Q: How does an antibody grip a mostly helical surface where hydrophobic side chains lie among acidic ones? The target is a DUF86 domain-containing protein from Thermofilum.

Its sequence: MTSPGEPRINKEYVLSVVAEARDSISFVKKVSQKPFDSLSDAEKYAIRYHLIIIAEALASIALHLCRNMLSQRPETPSHAVRLLADNNIIPGEVAEDILRFLRMRNLLVHRYWTVDDRKIYENIKSDFNSIENFLEVVLEIVRGEI

The starting antibody Fv: VH: QVQLQHSGGGLEQPGGSLRISCAASGFTFSNYQFSWVRQAPGKGLQWVSTIWVAVSYTHYADSVRGRFTVSRDTSKNMVYLQMNSLRVEDTALYYCVKMQYKREFWGQGTLVTVSS VL: DIQMTQSPATLSVSPGETVTLSCRASQSIFGYLAWYRHKAGQAPMILVSGASTLGSGAPARFSGSGYGTEFTLTITSLQSEDFAVYYCLQQFSVRQTFGQGTKVEVK

The two are predicted to dock like this:
């Protein structure tokens, strides 16, 4: 039972979404240890698939936190991320990195193949630092409620 | 109700060390961030450091990096600022600041004086 | 570090006047800016966060605007408690920086 005035986070939902995102991050990190030009087409497709899963997880979590912690109903994931930063849930730089990652997801669904995939692949490691920081903040919020 | 109580201020010589602390009460979660902000006599506010407990993550102003260390004891709800290699320009009123969902809480400040 | 420059340094005004304070960042900080009022002998009080969001407990006479590098704080119908020093703080970088302050004093 949560105390009066505390967030009404769906803990099981959030934990499962975080776990799925982390599994996808781990997969991408492992596959991306080799040069882009040595990746098979199947590996490139798998990376794209997992990047989309990560972006959808971030969007879902950001919207959920806004609704259940901030009593806000932003209409877009991008607006949700900005609200979290404005309320000091995450640093502004982390928010802007996540926003860039969400925009990258939109590019992936438009099938702009070779050039975009290589550029995305070359920046994967730096993109994940802010995502992992965000996921840790989310986990601590959820665990603080238990 | 969150309340922040300072301790540990005082007088020290240049090159010396001092630890100041901030005790939080009315506080049930350890996953919120704390900051140290200082104001030297006759000067403006200066951000000193932030600790974000949830990610084991600390940041410092360039003027104190390498000399000051922020730390936390969650079992005691304490935040500390260890100040080493003190300089005269570190003389200031030091505030601890806690973010708690939709609000900022400021302690009353503790005076640190560094002089020969 | 991101430099925050406030202007004017000092503003002499009468109670009831409307004032506008300025803050400029050395690089884009998007909208990650807070405004504080600091009266002598008291802890600072947050007035605005996220460039334009009124802080909890801040009087409605305060409003903020701006994006990128240029920001303003407007105080309508200035009250006696508003004679104080005002600071902007950029919160885009994990290494936050305050402006130098603007002193608002009675004419």
């Amino acid at each position: 039972m949560t105390s009066p005035g505390e967030p009404r986070i769906n803990k099981e939902y959030v934990l499962s979404v975080v776990a799925e995102a982390r599994d996808s991050i781990s997969f991408v990190k492992k596959v991306s240890q080799k040069p882009f030009d040595s990746l098979s087409d199947a590996e490139k497709y798998a990376i794209r698939y997992h990047l989309i899963i990560i972006a959808e997880a971030l969007a879902s979590i950001a919207l959920h936190l806004c609704r259940n912690m901030l009593s806000q109903r932003p209409e877009t994931p991008s607006h949700a991320v900005r609200l979290l930063a404005d309320n000091n849930i995450i640093p502004g730089e982390v928010a802007e990195d996540i926003l860039r990652f969400l925009r990258m997801r939109n590019l992936l669904v438009h099938r702009y193949w070779t050039v975009d995939d290589r550029k995305i692949y070359e920046n994967i490691k730096s993109d994940f630092n802010s995502i992992e920081n965000f996921l840790e903040v989310v986990l601590e919020i959820v665990r603080g409620e238990i | 109700q969150v309340q922040l109580q300072h301790s540990g201020g005082g007088l020290e010589q240049p090159g010396g060390s001092l630890r100041i602390s901030c005790a939080a009460s009315g506080f049930t979660f350890s996953n919120y961030q704390f900051s140290w902000v200082r104001q030297a006599p006759g000067k403006g506010l200066q951000w000193v450091s932030t600790i974000w407990v949830a990610v084991s993550y600390t940041h410092y102003a360039d003027s104190v990096r390498g000399r000051f260390t922020v730390s936390r004891d969650t079992s005691k709800n304490m935040v500390y600022l260890q100040m080493n290699s003190l300089r005269v320009e570190d003389t200031a009123l030091y505030y601890c600041v806690k973010m708690q969902y939709k609000r900022e809480f400021w302690g009353q400040g503790t005076l640190v004086t560094v002089s020969s | 570090d991101i430099q925050m420059t406030q202007s004017p340094a000092t503003l002499s005004v009468s109670p009831g006047e409307t004032v506008t304070l300025s803050c400029r960042a050395s690089q884009s900080i998007f909208g990650y800016l807070a405004w504080y009022r600091h009266k002598a002998g008291q802890a600072p009080m947050i007035l605005v966060s996220g460039a334009s969001t009124l802080g909890s407990g801040a009087p409605a006479r305060f409003s903020g605007s701006g994006y990128g590098t240029e920001f303003t704080l407007t105080i309508t119908s200035l009250q006696s408690e508003d004679f104080a020093v005002y600071y902007c703080l950029q919160q885009f970088s994990v290494r936050q920086t305050f402006g130098q302050g603007t002193k608002v004093e009675v004419k």

A: It has to cover nonpolar atoms without leaving polar groups unpartnered. Every structure and verdict here comes from computation rather than an assay. H: and L: mark the heavy and light chains, target residues have no prefix, and each chain is numbered sequentially.

Q: What do H:p.Asn31Thr and L:p.Val94Thr do?

A: They are predicted to weaken binding. In CDR-H1, H:Asn31 trades its hydrogen bond to the Glu140 backbone for threonine packing against Met69. In CDR-L3, L:Thr94 keeps valine's contact with Pro91 but meets Glu93 through a backbone hydrogen bond instead of packing. Either replacement could be responsible.

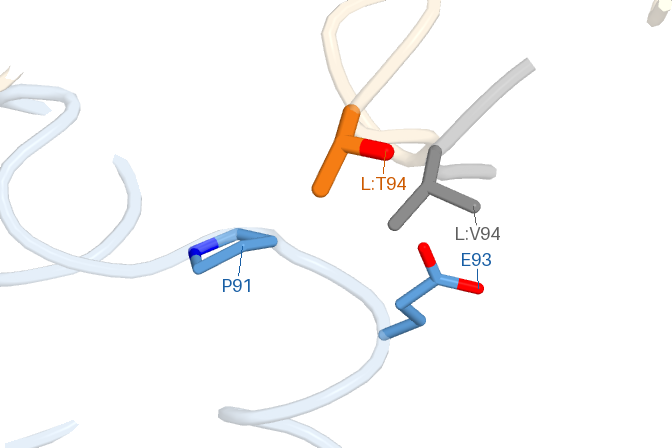
L:p.Val94Thr beside Pro91 and Glu93, with the old side chain gray, the new orange and target residues blue. In every panel, a dashed line is a polar contact in that particular model; the text counts only contacts that most of the models share.

Q: And L:p.Tyr32Leu?

A: Predicted binding weakens sharply. This CDR-L1 tyrosine lies against Ala85, Gly92 and Glu96 and hydrogen-bonds to Glu96. With leucine, the antibody cannot be placed reliably, suggesting that the ring, its hydroxyl or both matter.

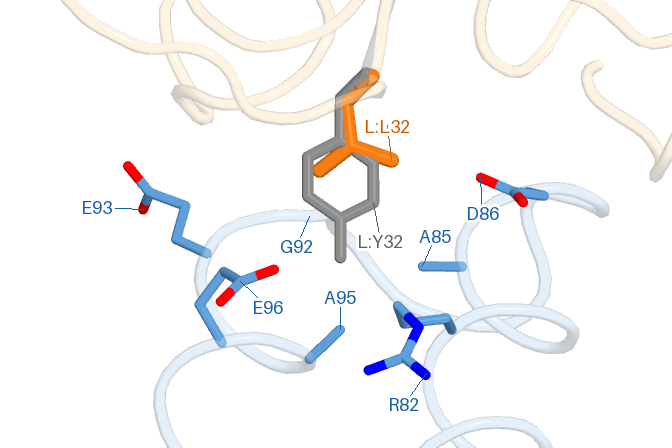
L:p.Tyr32Leu laid onto the earlier pose, near Ala85, Gly92 and Glu96.

Q: What about H:p.Val53Ala?

A: Binding is predicted to stay about the same, so the starting design remains the current lead. This CDR-H2 valine has no consistent target contact, and alanine only grazes Glu140.

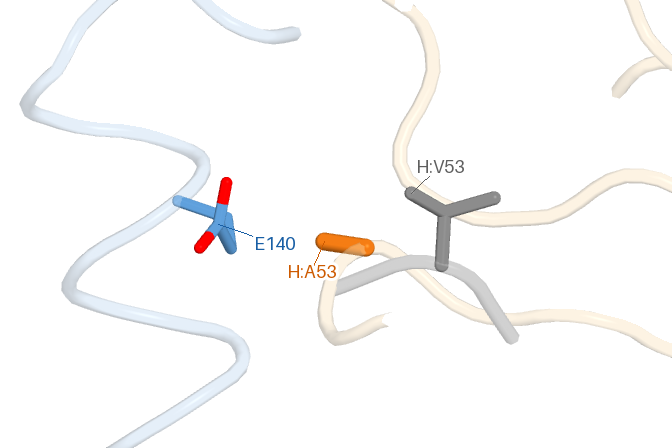
H:p.Val53Ala near Glu140.

Q: How does H:p.Val55Ile fare with L:p.Phe92Leu?

A: The pair is predicted to weaken binding. H:Ile55 reaches Asn133, Glu136 and Val137, where valine makes no lasting contact. L:Leu92 retains Gly92 and the backbone hydrogen bond with Glu93, but loses phenylalanine's packing against Glu93 and Glu96. That loss may outweigh the gain.

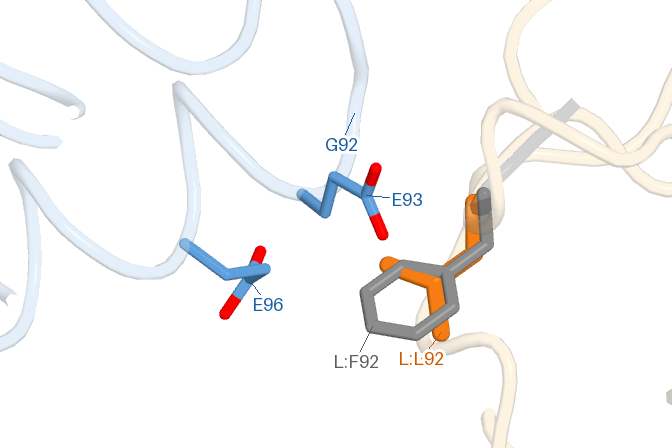
L:p.Phe92Leu with Gly92, Glu93 and Glu96.

Q: What if H:p.Asn31Val accompanies L:p.Tyr32Leu?

A: Much weaker binding is predicted, with no dependable pose. The side chains that hydrogen-bond to Glu140 and Glu96 are both gone, though the light-chain replacement alone already causes a large drop.

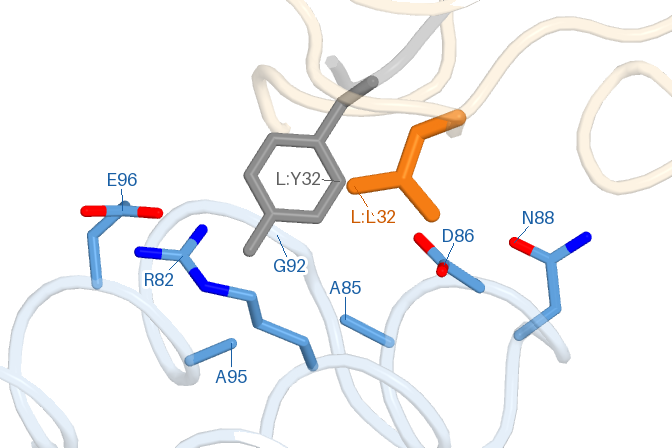
L:p.Tyr32Leu near Ala85, Gly92 and Glu96.

Q: And H:p.Asn31Ser with L:p.Gly50Ile?

A: This variant is predicted to weaken binding. In CDR-L2, L:Ile50 rests on Asp86, which glycine only brushes, and in the shifted pose H:Tyr101 reaches Asp86 too. H:Ser31 loses the Glu140 bond and merely skims Pro7 and Met69. The added packing apparently does not compensate.

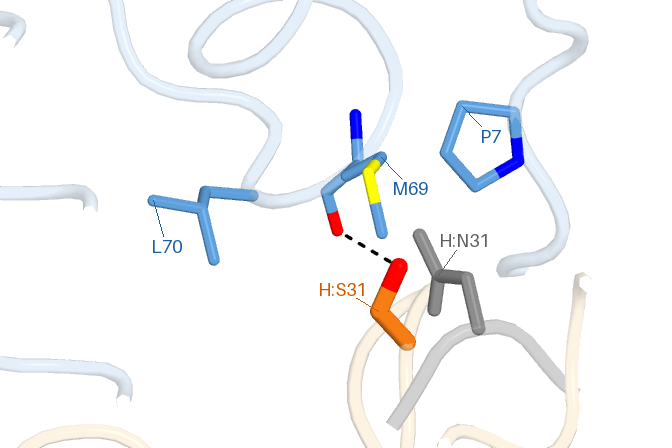
H:p.Asn31Ser near Pro7, Met69 and Leu70, with the old binder laid onto the new pose.

Q: What comes of H:p.Ala54Asp plus H:p.Met99Leu?

A: They are predicted to weaken binding greatly. In the current lead, H:Ala54 touches Glu140 and H:Met99, in CDR-H3, touches Asn88. Aspartate might repel Glu140, or branched leucine might fit poorly, but the pose is too uncertain to tell.

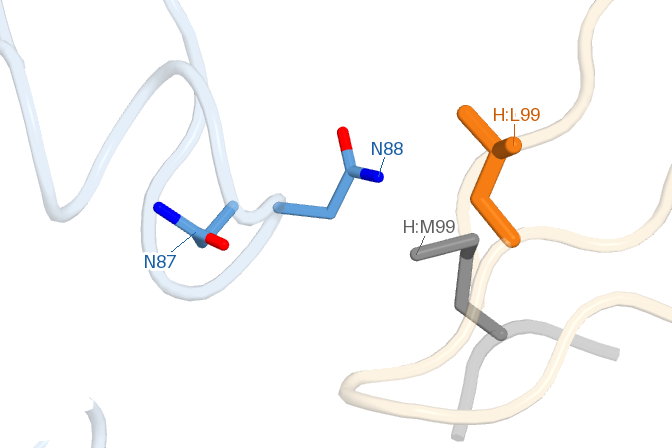
H:p.Met99Leu beside Asn87 and Asn88.

Q: How about H:p.Trp52Met and L:p.Phe30Leu?

A: Modelled binding weakens steeply, and no trustworthy pose emerges. H:Trp52 covers the hydrophobic loop of Ile89, Ile90 and Pro91, while L:Phe30 lies against Glu96. The smaller side chains may be unable to replace those flat surfaces, though their effects are not separated.

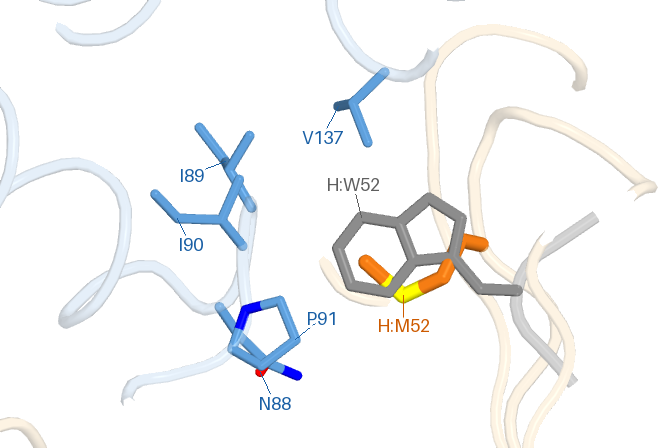
H:p.Trp52Met by Ile89, Ile90 and Pro91.

Q: What do H:p.Phe29Trp and L:p.Tyr32Arg give?

A: Far weaker predicted binding, without a settled pose. H:Phe29, which contacts Glu6, becomes bulkier, and the L:Tyr32 ring disappears. A positive charge near Glu96 does not appear sufficient, at least in this pairing.

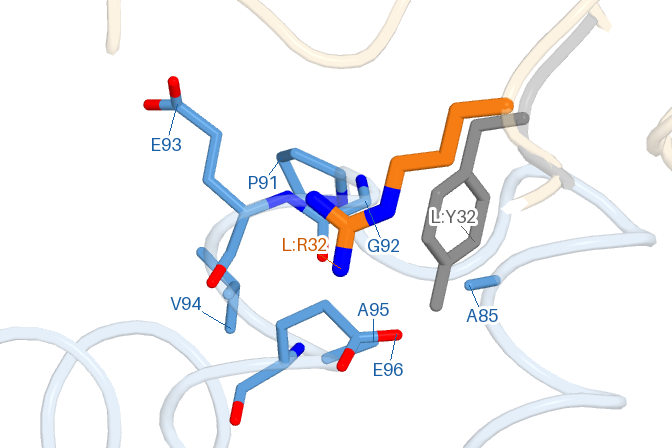
L:p.Tyr32Arg laid onto the earlier pose, near Ala85, Glu93 and Glu96.

Q: And H:p.Asn31Phe with H:p.Val55Ser?

A: Binding is predicted to weaken markedly, and placement is unreliable. Phenylalanine cannot make asparagine's hydrogen bond to Glu140. Since H:Val55 has no steady contact to lose, the CDR-H1 replacement is the likelier cause, but it is not isolated.

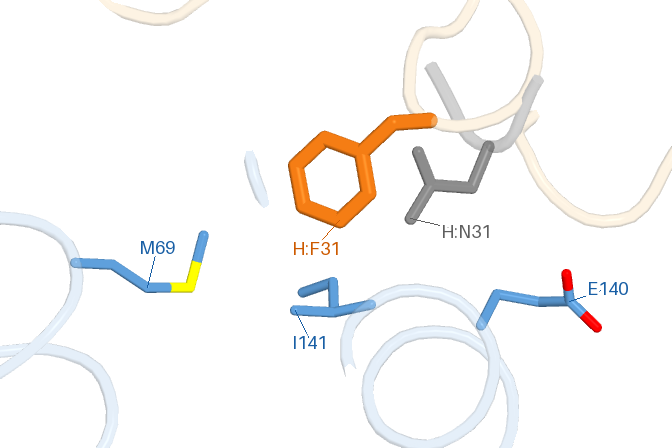
H:p.Asn31Phe laid onto the earlier pose, near Met69, Glu140 and Ile141.

Q: What about H:p.Val53Ala with L:p.Phe30Tyr?

A: This variant is predicted to strengthen binding and becomes the current lead. H:Ala53 lightly touches Val137, Glu140 and Ile141, H:Ala54 gains Glu136, and L:Tyr30 lies against Glu96 just as phenylalanine does. The alanine alone is neutral, which points to the tyrosine or the combination, though the contacts show no new role for the hydroxyl.

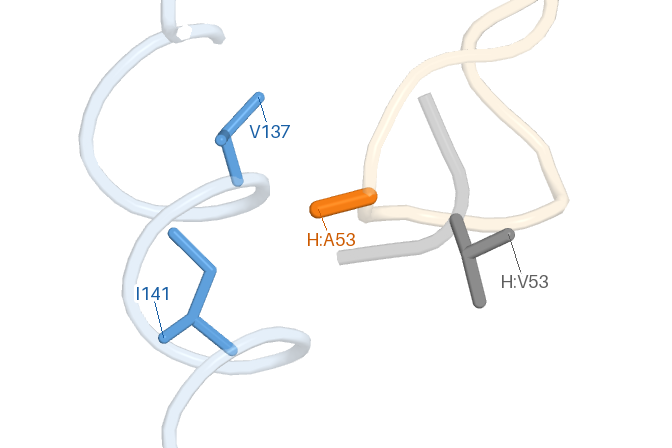
H:p.Val53Ala near Val137 and Ile141, with the old binder laid onto the new pose.

Q: How do H:p.Trp52Phe and L:p.Tyr30His compare with that?

A: They are predicted to weaken binding severely, leaving the pose unresolved. H:Trp52 spans Asn88 through Pro91, and L:Tyr30 meets Glu96. Both replacements are aromatic, so ring size or character probably matters at one or both positions.

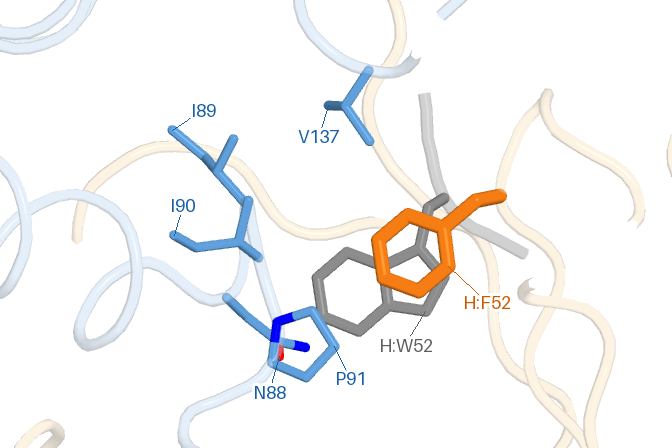
H:p.Trp52Phe beside Asn88, Ile89, Ile90 and Pro91.

Q: And L:p.Tyr32Phe with L:p.Ser93Gly?

A: Predicted binding is much weaker, with no reliable placement. Phenylalanine keeps the ring but cannot hydrogen-bond to Glu96. L:Ser93 only brushes Glu93, yet glycine could loosen CDR-L3, so the missing hydroxyl is a plausible but unproven cause.

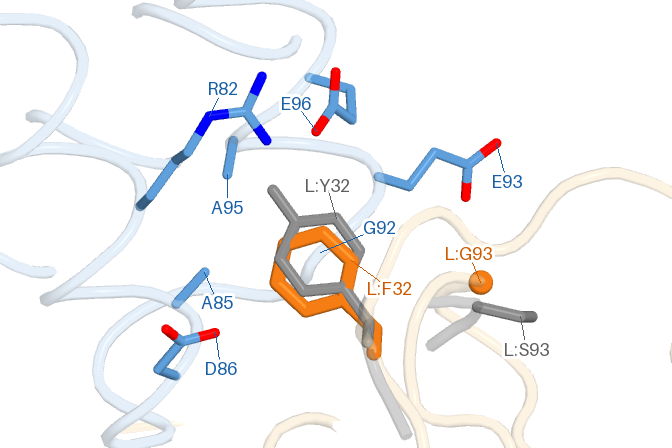
L:p.Tyr32Phe and L:p.Ser93Gly near Ala85, Gly92, Glu93 and Glu96.

Q: What does H:p.Tyr101Leu do?

A: It is predicted to strengthen binding and joins the current lead. Just before this replacement, the CDR-H3 tyrosine contacts Leu70 and Gln72 and hydrogen-bonds to the Leu70 backbone. Leucine keeps only the Leu70 packing, while H:Lys102 picks up Gln72. A compact aliphatic group may suit this hydrophobic spot well enough to offset the lost bond.

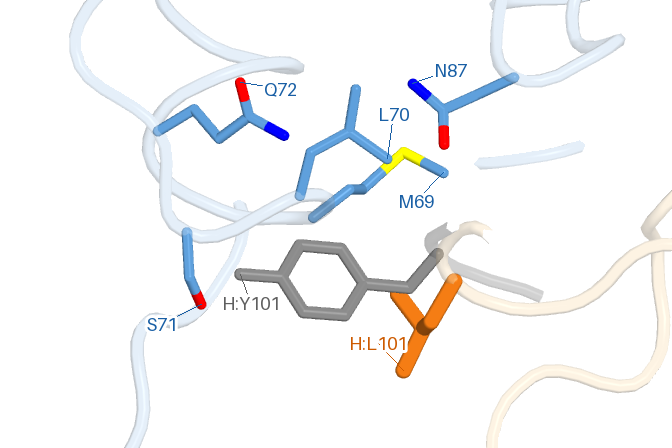
H:p.Tyr101Leu by Met69, Leu70 and Gln72.

Q: What about H:p.Lys102Arg and H:p.Arg103Thr?

A: Together they strengthen predicted binding, and both enter the current lead. H:Lys102 touches Gln72 and makes a backbone hydrogen bond to Asn87, whereas arginine lies against Leu70, Gln72 and Asn87. Neither H:Arg103 nor H:Thr103 engages the target steadily. Elsewhere, H:Phe29 gains Ile9, H:Ser30 hydrogen-bonds to the Gly144 backbone and H:Asn31 touches Gly144, while H:Ala54 loses Glu140. Arginine's broader surface may help, but neither replacement can take sole credit.

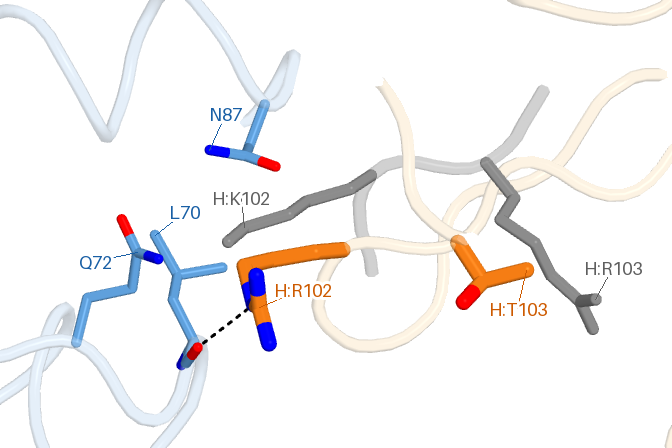
H:p.Lys102Arg and H:p.Arg103Thr with Leu70, Gln72 and Asn87.

Q: And H:p.Tyr32Leu, on the heavy chain?

A: Predicted binding is essentially unchanged, so the current lead stands. H:Tyr32 contacts Met69 and Ile89 and hydrogen-bonds to the Asn87 backbone, whereas leucine meets Ile141. H:Met99 gains Ile89, H:Asn31 loses Gly144, and L:Gln91 loses its hydrogen bond to Asn88. The gains and losses may cancel.

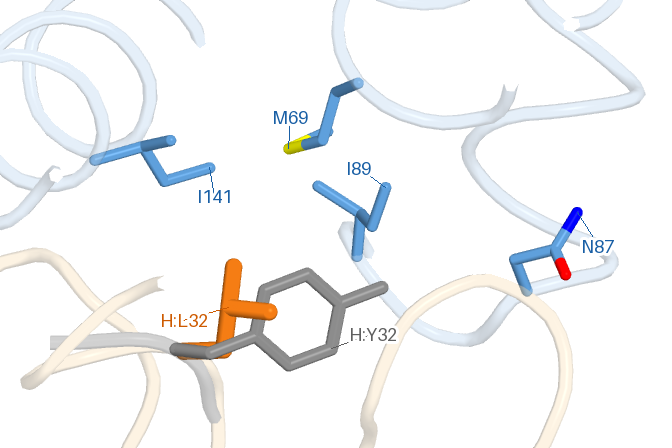
H:p.Tyr32Leu among Met69, Asn87, Ile89 and Ile141.

Q: How does H:p.Phe29Trp do with L:p.Tyr32Ile?

A: The pair is predicted to weaken binding drastically, and its pose is uncertain. H:Phe29 now nestles among Pro7, Ile9, Met69, Ile141 and Glu145, where tryptophan may be too large. Isoleucine lacks both the ring of L:Tyr32 and its hydrogen bond to Glu96.

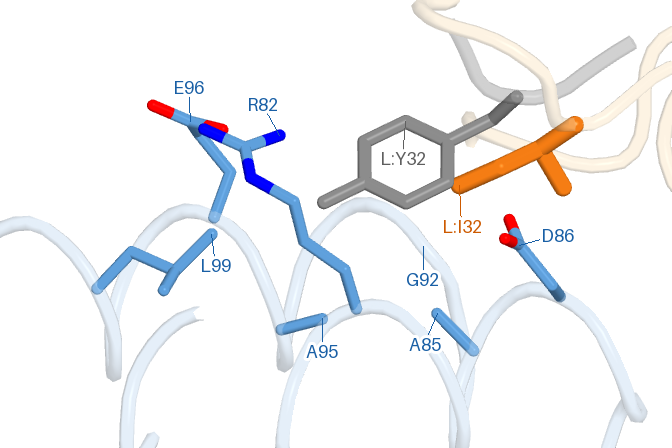
L:p.Tyr32Ile near Ala85, Gly92 and Glu96.

Q: Which design is best overall?

A: The current lead, carrying H:p.Val53Ala, H:p.Tyr101Leu, H:p.Lys102Arg, H:p.Arg103Thr and L:p.Phe30Tyr. It is predicted to bind far more strongly than the start, with a confidently modelled interface.

Its sequence: VH: QVQLQHSGGGLEQPGGSLRISCAASGFTFSNYQFSWVRQAPGKGLQWVSTIWAAVSYTHYADSVRGRFTVSRDTSKNMVYLQMNSLRVEDTALYYCVKMQLRTEFWGQGTLVTVSS VL: DIQMTQSPATLSVSPGETVTLSCRASQSIYGYLAWYRHKAGQAPMILVSGASTLGSGAPARFSGSGYGTEFTLTITSLQSEDFAVYYCLQQFSVRQTFGQGTKVEVK

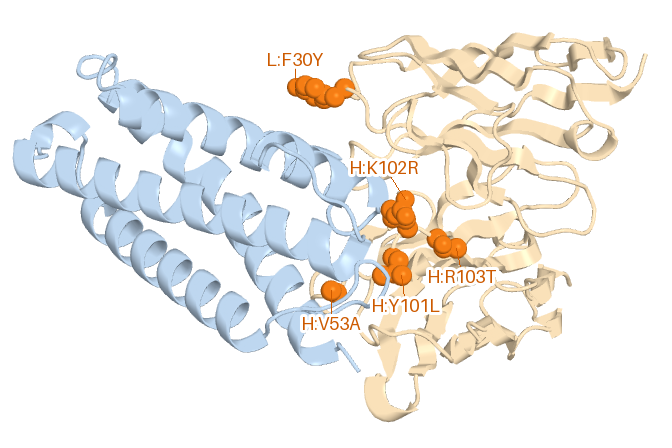
The whole final complex, with the target pale blue, the binder pale orange and side chains that differ from the start as orange spheres.

Q: So what does this target want from a binder?

A: The predictions favor aromatic rings on and beside the Asn88 to Pro91 loop: H:Trp52 over its hydrophobic residues, and L:Tyr30, L:Tyr32 and L:Phe92 against Glu96. They also favor the hydrogen bonds from L:Tyr32 to Glu96 and from H:Asn31 to the Glu140 backbone. Around Met69, Leu70 and Gln72, they prefer aliphatic H:Leu101, with H:Arg102 and H:Thr103 as a pair. Small H:Ala53 and H:Ala54 fit against Val137, and H:Tyr32 tolerates leucine.

The clearest thing to avoid is replacing L:Tyr32. Every variant that replaces H:Asn31, shrinks H:Trp52 or L:Phe92, enlarges H:Phe29 or puts an acid in place of H:Ala54 also weakens predicted binding, though those warnings all come from paired replacements.